Biochemist: The target is a DUF4177 domain-containing protein from Chloroflexota: MIDETRVIPAKEIIEDPEAVRGFQRAYIMIIEADSVYRFKQLLEAMDIMALQGWELVQMDIETSYGLTLWKNPYFKTKSVGI

The starting binder is a nanobody: QVQLQESGGGLVQAGGSLRLSCKASGITLSNFPVTWYRQAPGKERELVALILRAGLTVTVDSVKGRFTISRDNVQNTVYLEMNNLKPEDTAVYYCNASDYRGGLDYWGQGTQVTVSS

Predicted structure:
């Protein structure tokens, strides 16, 4: 239940930017696999999320990958979808 | 020719402050996500802060509350304001402007920050 945060590769956000407009989730996590120069996809996806009105909650940059956690300001926490 | 030029580094005592600048020519920085990276001797380069095209700013946990990134579109410059500096902040700091969809990746030459105890 509480582990149902959807994890989405940054590339998928880039390939379909409009998909985030319809997400019915309080939180999503966007990931990109790490190299010194690989976070370019993550940065592009972050711009898409910010422009769509999602709020960045947390960013973790690991040796192997980068993670960002985003909150949907329009989602109500009492949804049946738990 | 596209150039990014960092400045503002130097030697500072622990607890002190510095402001780094990344001035661009040949591109408009507000059209790019701009990041600050740092690399200490013998360590991998690590992301420190970023500012997105949309204006959202982010700093990593190790510098949160101490570093602030900002952009001046008139001067075509991105800043990194560093406060309460610690010896572990000692590194060469690099500015990067990259555009994934355009395949563009621009780096400055770096500016040294040295924090003494």
């Amino acid at each position: 239940m509480i582990d149902e945060t959807r994890v989405i590769p940054a590339k998928e956000i880039i390939e379909d930017p409009e998909a985030v407009r319809g997400f019915q989730r309080a939180y999503i996590m966007i990931i990109e696999a790490d190299s010194v120069y690989r976070f370019k996809q993550l940065l592009e996806a972050m711009d898409i999320m910010a422009l769509q009105g999602w709020e960045l909650v947390q960013m973790d940059i690991e040796t192997s990958y980068g993670l960002t956690l985003w909150k949907n300001p329009y989602f109500k926490t009492k949804s049946v979808g738990i | 020719q596209v150039q990014l030029q960092e400045s503002g580094g130097g030697l500072v005592q622990a607890g002190g402050s510095l402001r780094l600048s990344c001035k661009a020519s040949g591109i408009t920085l507000s059209n790019f996500p701009v990041t600050w990276y740092r690399q200490a001797p013998g360590k991998e380069r690590e992301l420190v802060a970023l500012i997105l095209r949309a204006g959202l700013t982010v700093t990593v946990d190790s510098v949160k509350g101490r570093f602030t990134i900002s952009r001046d579109n008139v001067q075509n410059t991105v800043y990194l304001e560093m406060n309460n500096l610690k010896p572990e902040d000692t590194a060469v700091y690099y500015c990067n402007a990259s555009d994934y969809r355009g395949g563009l990746d621009y780096w400055g030459q770096g500016t040294q920050v040295t924090v003494s105890s």

Where do they meet?

Structural biologist: Mainly along a target helix bearing Lys40, Leu43, Glu44, Met46, Asp47, Ala50 and Leu51, beside strand residues Leu56, Met59 and Trp70. Numbering is sequential along each chain, not an antibody scheme. All the structures and binding effects here are computed, not measured. Each candidate is compared with the parent, the best design so far.

Biochemist: Would S98Y be predicted to bind better or worse than the parent?

Structural biologist: Worse. In CDR3, tyrosine rests against target Lys40 as serine does, but binder Asp105 stops packing on that lysine. The ring may crowd its neighbor without adding anything.

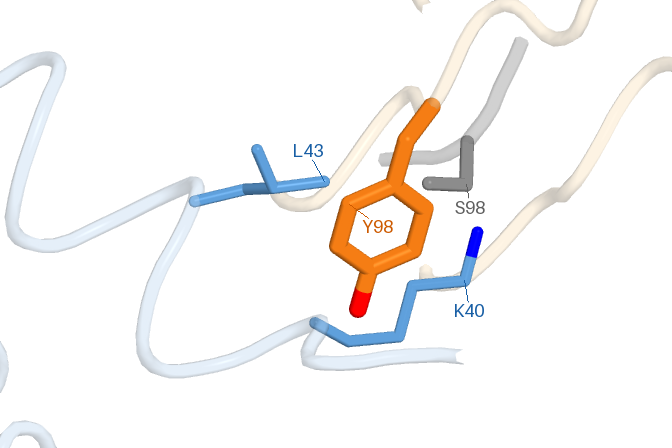
S98Y near target Lys40 and Leu43, with the old side chain gray, the new one orange and target residues blue. Here and below, any dashes link polar atoms that lie close in one sampled model; the text follows the consensus of the predictions, so the two can differ.

Biochemist: Does P33L with T35L gain or lose predicted affinity?

Structural biologist: It loses a great deal. Both CDR1 positions touch target Leu43 in the parent, but only position 33 still does. The pose shifts, and binder Arg53 gives up its salt bridge to target Glu44 and its backbone hydrogen bond to Asp47. The leucines may be too bulky together.

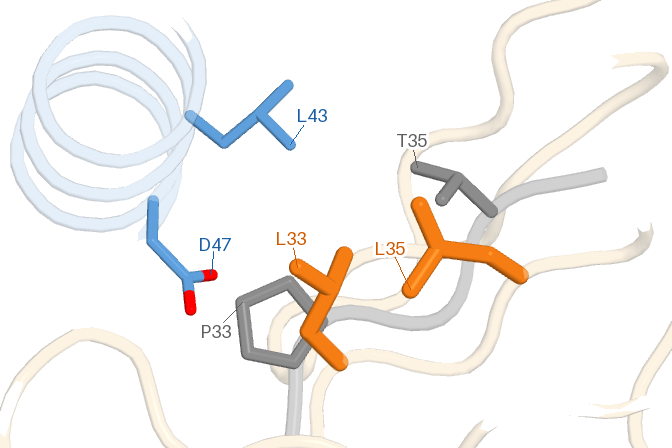
P33L and T35L with target Leu43 and Asp47.

Biochemist: Does T35R bind more tightly in the model?

Structural biologist: No, far more weakly, and no reliable pose emerges. Threonine sits against target Leu43, a hydrophobic spot near Lys40 that probably suits neither arginine's length nor its charge.

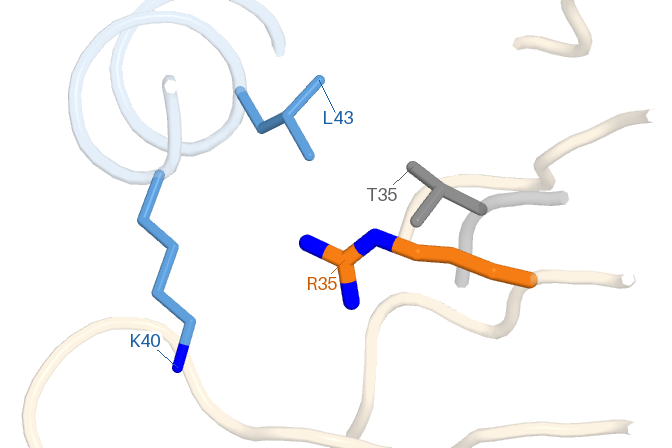
T35R with target Lys40 and Leu43.

Biochemist: Is T57I with Y100I expected to bind worse?

Structural biologist: Yes, much worse. CDR2 position 57 has no lasting target contact either way. In CDR3, isoleucine keeps tyrosine's packing on target Lys40 and Gln41 and gains a backbone hydrogen bond to Glu44, but loses the Ile14 contact and the hydrogen bond to Gln41. I suspect the missing tyrosine, though the edits aren't separated.

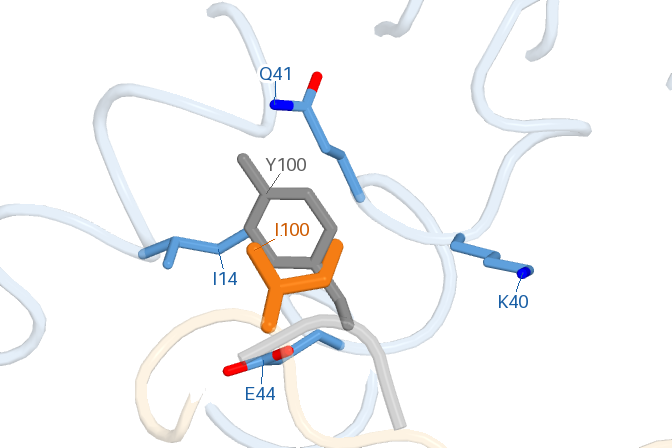
Y100I with target Ile14, Lys40, Gln41 and Glu44.

Biochemist: Would L56M with S98D fare better or worse in the prediction?

Structural biologist: Far worse. The CDR2 methionine keeps leucine's contacts with target Leu56 and Trp70 and reaches Ala50, while the aspartate forms a salt bridge with target Lys40. Binder Thr35 leaves target Leu43, but the contacts hardly explain so large a drop.

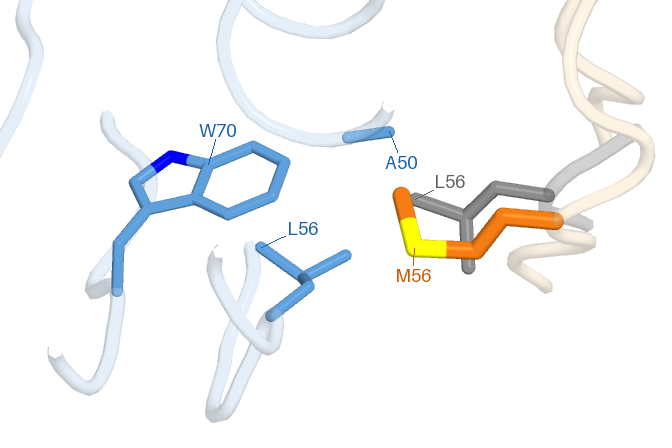
L56M with target Ala50, Leu56 and Trp70.

Biochemist: Is D99K a predicted gain or loss?

Structural biologist: A loss. It removes a CDR3 negative charge near target Glu44, yet the lysine only grazes that glutamate. Binder Tyr100 and Arg101 gain backbone hydrogen bonds to it, while binder Arg53 loses its salt bridge there. The edit seems to reshuffle Glu44's partners without benefit.

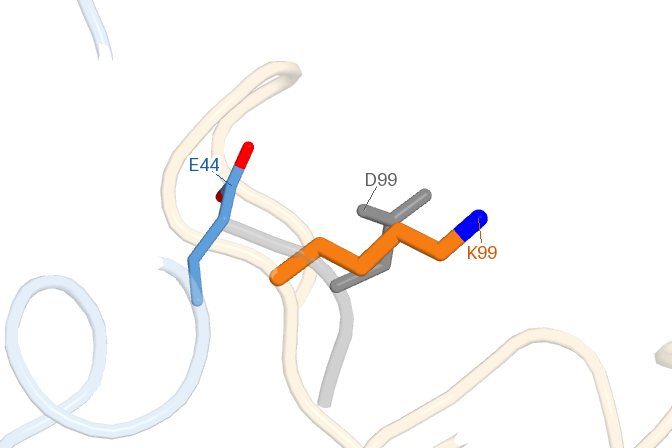
D99K with target Glu44.

Biochemist: Is P33L with D99E modelled to bind more tightly?

Structural biologist: No, much more weakly, with no dependable placement. Leucine replaces the rigid proline against target Leu43, and glutamate extends the negative charge near target Glu44. Either could be responsible.

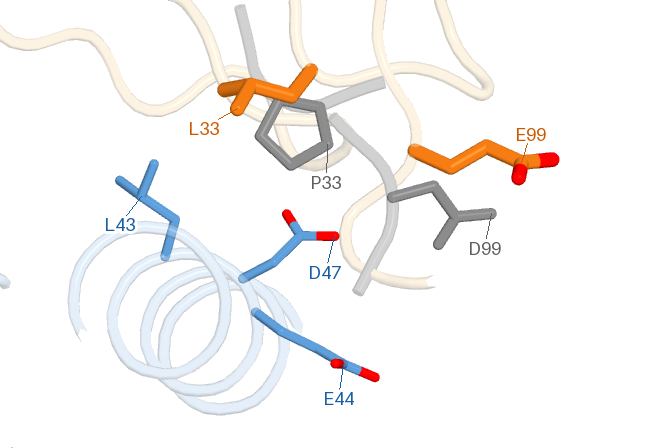
P33L and D99E with target Leu43, Glu44 and Asp47.

Biochemist: Is V58A going to bind worse, by the prediction?

Structural biologist: No, better, so it becomes the parent. This CDR2 valine touches target Leu56 and Met59, whereas alanine keeps only Met59. Binder Val60 now meets target Ile61, and binder Asp61 no longer sits near the like-charged target Asp60. A smaller side chain may let this stretch settle more comfortably against the target strand.

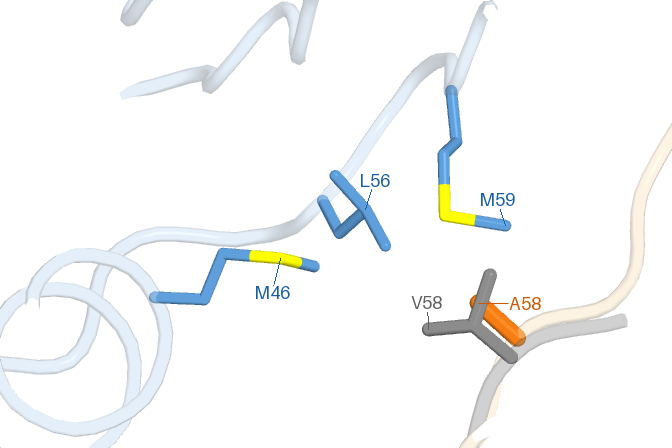
V58A with target Met46, Leu56 and Met59.

Biochemist: Would T35A be expected to bind better or worse than this parent?

Structural biologist: Worse. Alanine scarcely reaches target Leu43, which threonine packs against. Binder Arg53 loses its salt bridge to target Glu44, and binder Ala54 its backbone hydrogen bond to target Asp47. With the larger replacements also losing, threonine seems about the right size.

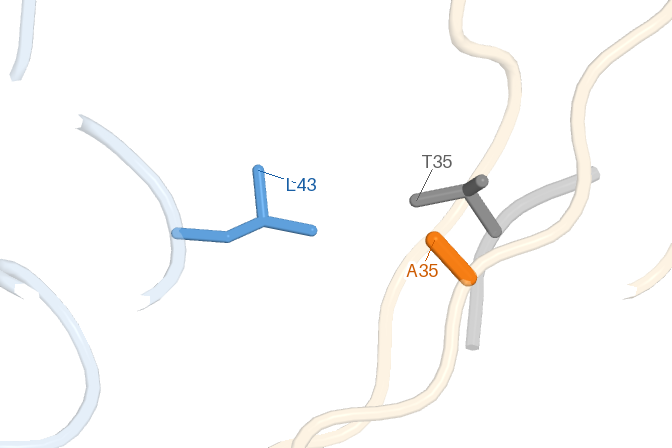
T35A with target Leu43.

Biochemist: Does A54P with L104E gain or lose computed affinity?

Structural biologist: It loses. In CDR2, proline keeps alanine's contact with target Leu51 and adds Ala50, but it has no backbone NH, and the hydrogen bond to target Asp47 disappears. That is a plausible cause. CDR3 position 104 makes no consistent contact either way, although an indirect effect is possible.

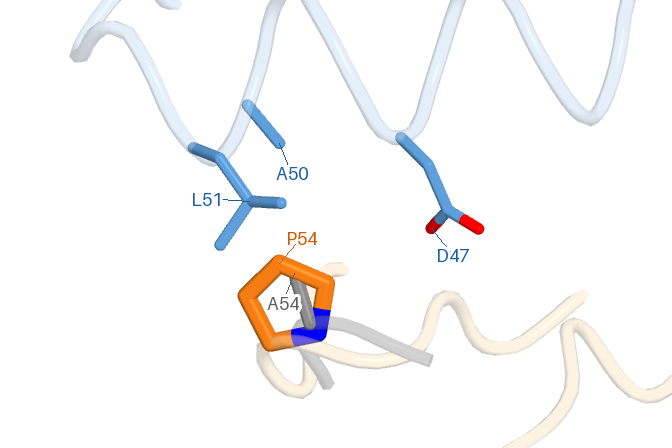
A54P with target Asp47, Ala50 and Leu51.

Biochemist: Does L52I with S98I bind more tightly in the model?

Structural biologist: No, far more weakly, and the pose is uncertain. In the parent, CDR2 Leu52 lies against target Met46 and Asp47, and CDR3 Ser98 against target Lys40. Isoleucine branches close to the backbone and might fit poorly at either place.

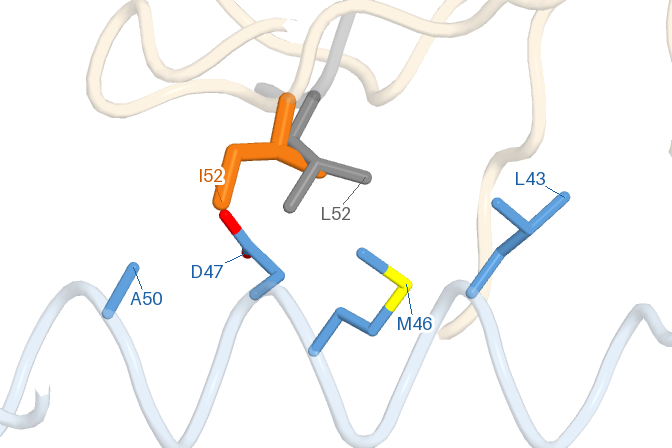
L52I with target Leu43, Met46, Asp47 and Ala50.

Biochemist: Is L52Y predicted to bind worse?

Structural biologist: Yes, much worse, again without a trustworthy pose. This time position 52 changes alone. The space leucine fills against target Met46 and Asp47 probably cannot take an aromatic ring.

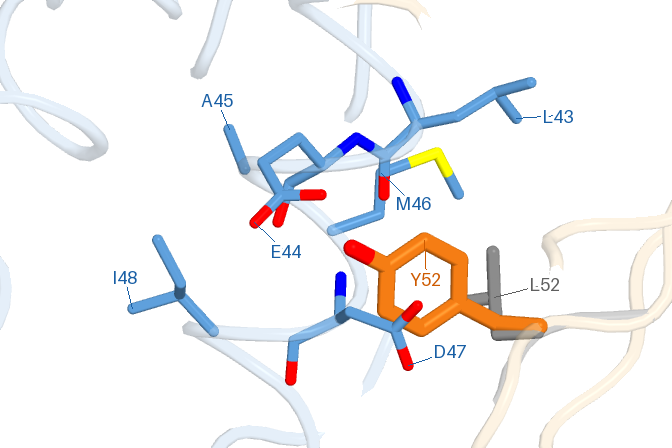
L52Y laid onto the parent's pose, with target residues Leu43 through Ile48.

Biochemist: Would L52N with R101A come out better or worse in the prediction?

Structural biologist: Far worse. Asparagine hydrogen-bonds to target Asp47 but abandons Met46, and binder Ala54 loses its backbone bond to that aspartate. In CDR3, alanine gives up arginine's packing on target Glu44 and its hydrogen bond to the Ile14 backbone. Both edits remove contacts, so I can't divide the blame.

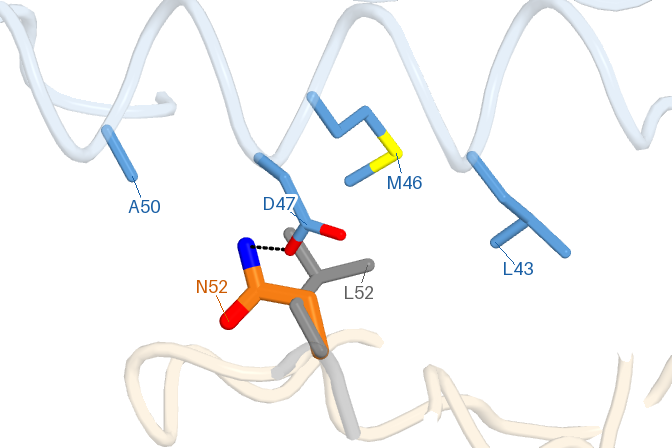
L52N with target Leu43, Met46, Asp47 and Ala50.

Biochemist: Does R101K gain or lose predicted affinity?

Structural biologist: Neither, so the parent keeps arginine. Lysine still lies against target Glu44 but makes no hydrogen bond to the Ile14 backbone. That bond appears dispensable when a long, positive side chain remains.

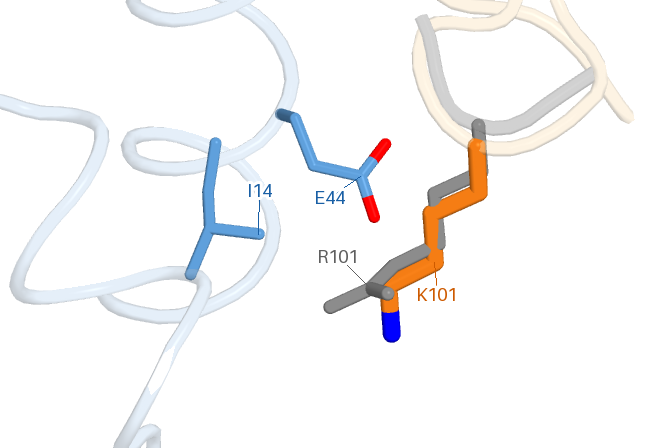
R101K with target Ile14 and Glu44.

Biochemist: Is R53I with A54T expected to bind more tightly?

Structural biologist: Yes, and both CDR2 edits are carried forward. Isoleucine surrenders arginine's salt bridges to target Glu44 and Asp47 but keeps the backbone hydrogen bond to Asp47. Threonine retains alanine's backbone bond to Asp47 and its Leu51 contact, adds a side-chain hydrogen bond to Asp47, and packs on that residue and Ala50. Binder Leu52 also reaches target Leu43, as binder Thr35 and Leu50 leave it. Threonine's hydroxyl and methyl seem suited to this partly polar, partly greasy patch, but the credit belongs to the pair.

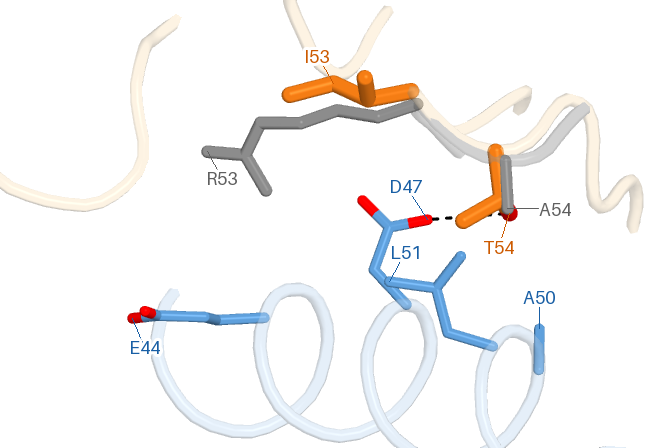
A54T and R53I with target Glu44, Asp47, Ala50 and Leu51.

Biochemist: Is I53R with T54N going to bind worse than this parent, as modelled?

Structural biologist: Yes. Arginine recovers its salt bridges to target Glu44 and Asp47, but asparagine only brushes Asp47 and Ala50, losing threonine's hydrogen bonds and its Leu51 contact. The salt bridges apparently don't make up for a looser fit next door.

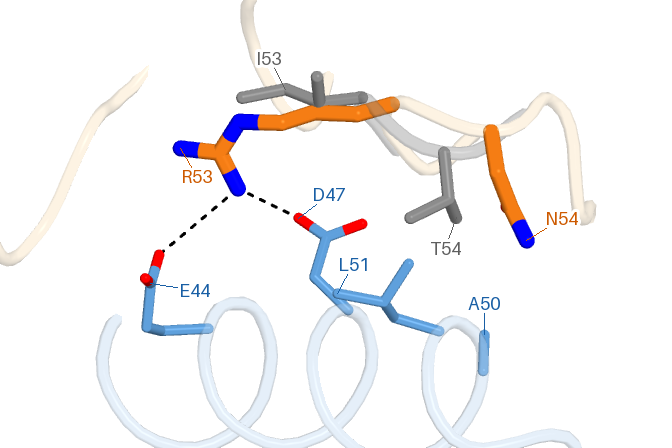
T54N and I53R with target Glu44, Asp47, Ala50 and Leu51.

Biochemist: Would L52I with T59Y be predicted to bind better or worse?

Structural biologist: Far worse. Isoleucine touches target Leu43, Met46 and Asp47 just as leucine does, and CDR2 position 59 only skims target Met59 before and after. Binder Leu56 loses target Met46 and Ala50, and framework Tyr37 loses target Arg38. Altered branching may disturb the loop, but the contacts at the edited positions don't account for the drop.

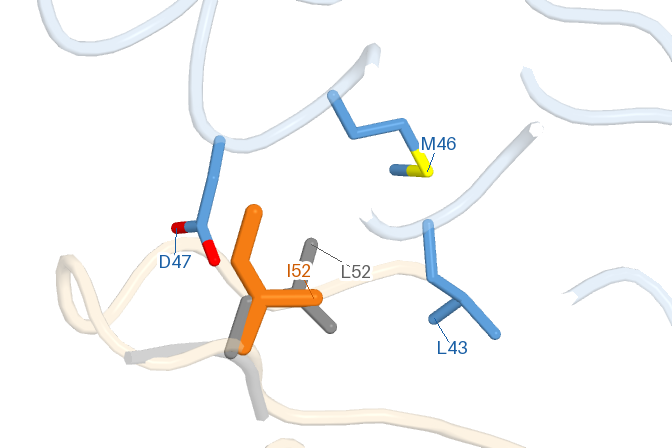
L52I with target Leu43, Met46 and Asp47.

Biochemist: Does T54R with Y100N gain or lose affinity in the prediction?

Structural biologist: It loses heavily, and no convincing pose is found. In this parent, binder Tyr100 lies across target Leu43, Glu44 and Asp47, hydrogen-bonding to Asp47 and the Leu43 backbone. Asparagine is probably too short for that, and arginine may be too large for threonine's place by target Ala50 and Leu51. Either could upset the binding around Asp47.

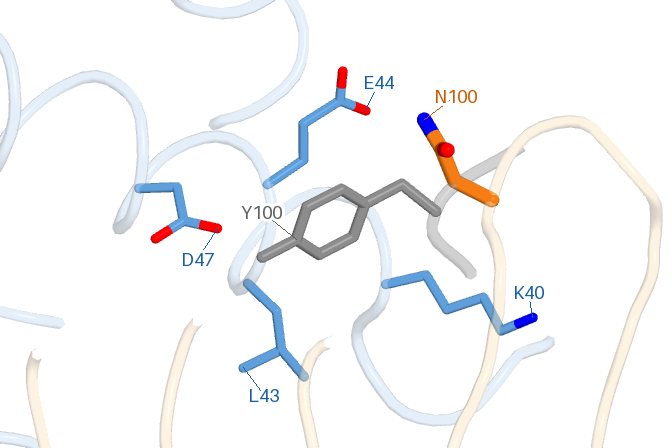
Y100N laid onto the parent's pose, with target Lys40, Leu43, Glu44 and Asp47.

Biochemist: Which design is best overall?

Structural biologist: The one carrying R53I, A54T and V58A, which has a confidently modelled interface and is predicted to bind better than the start: QVQLQESGGGLVQAGGSLRLSCKASGITLSNFPVTWYRQAPGKERELVALILITGLTATVDSVKGRFTISRDNVQNTVYLEMNNLKPEDTAVYYCNASDYRGGLDYWGQGTQVTVSS

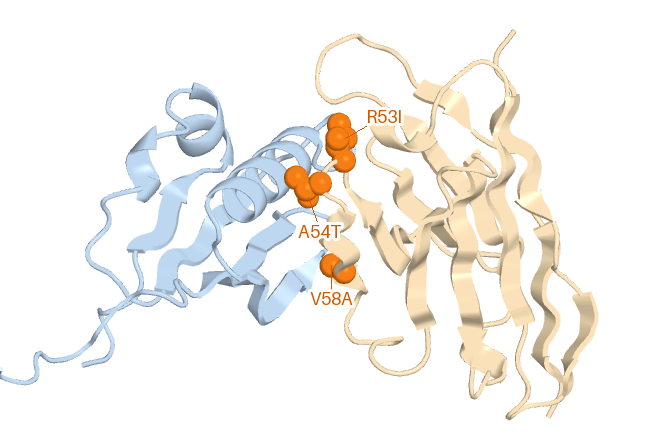
The whole final complex, with the target pale blue, the binder pale orange and side chains that differ from the start as orange spheres.

Biochemist: What does this target want from a binder?

Structural biologist: The predictions favor a close-fitting CDR2 around target Asp47. That means backbone hydrogen bonds from binder positions 53 and 54, best with isoleucine and threonine together. Binder Leu52 supplies hydrophobic packing on target Leu43 and Met46, and binder Leu56 on target Met46, Ala50 and Leu56. A small alanine at binder position 58 suits target Met59.

In CDR3, they favor a small serine at 98 beside target Lys40, tyrosine at 100 across the helix, and a long positive residue at 101 near target Glu44. Binder Tyr37, Asp105 and Trp107 surround target Arg38, though none is varied here.

They argue against bulk at binder positions 35, 52 and 98, alanine at 35 and lysine at 99. Every candidate replacing binder Pro33, Leu52 or Tyr100 does far worse, as an added caution, although most of those carry a second edit. Proline at 54 also looks unwise, since it removes a backbone donor. Above all, extra salt bridges don't guarantee better predicted binding here, and the fit against the helix appears to matter more.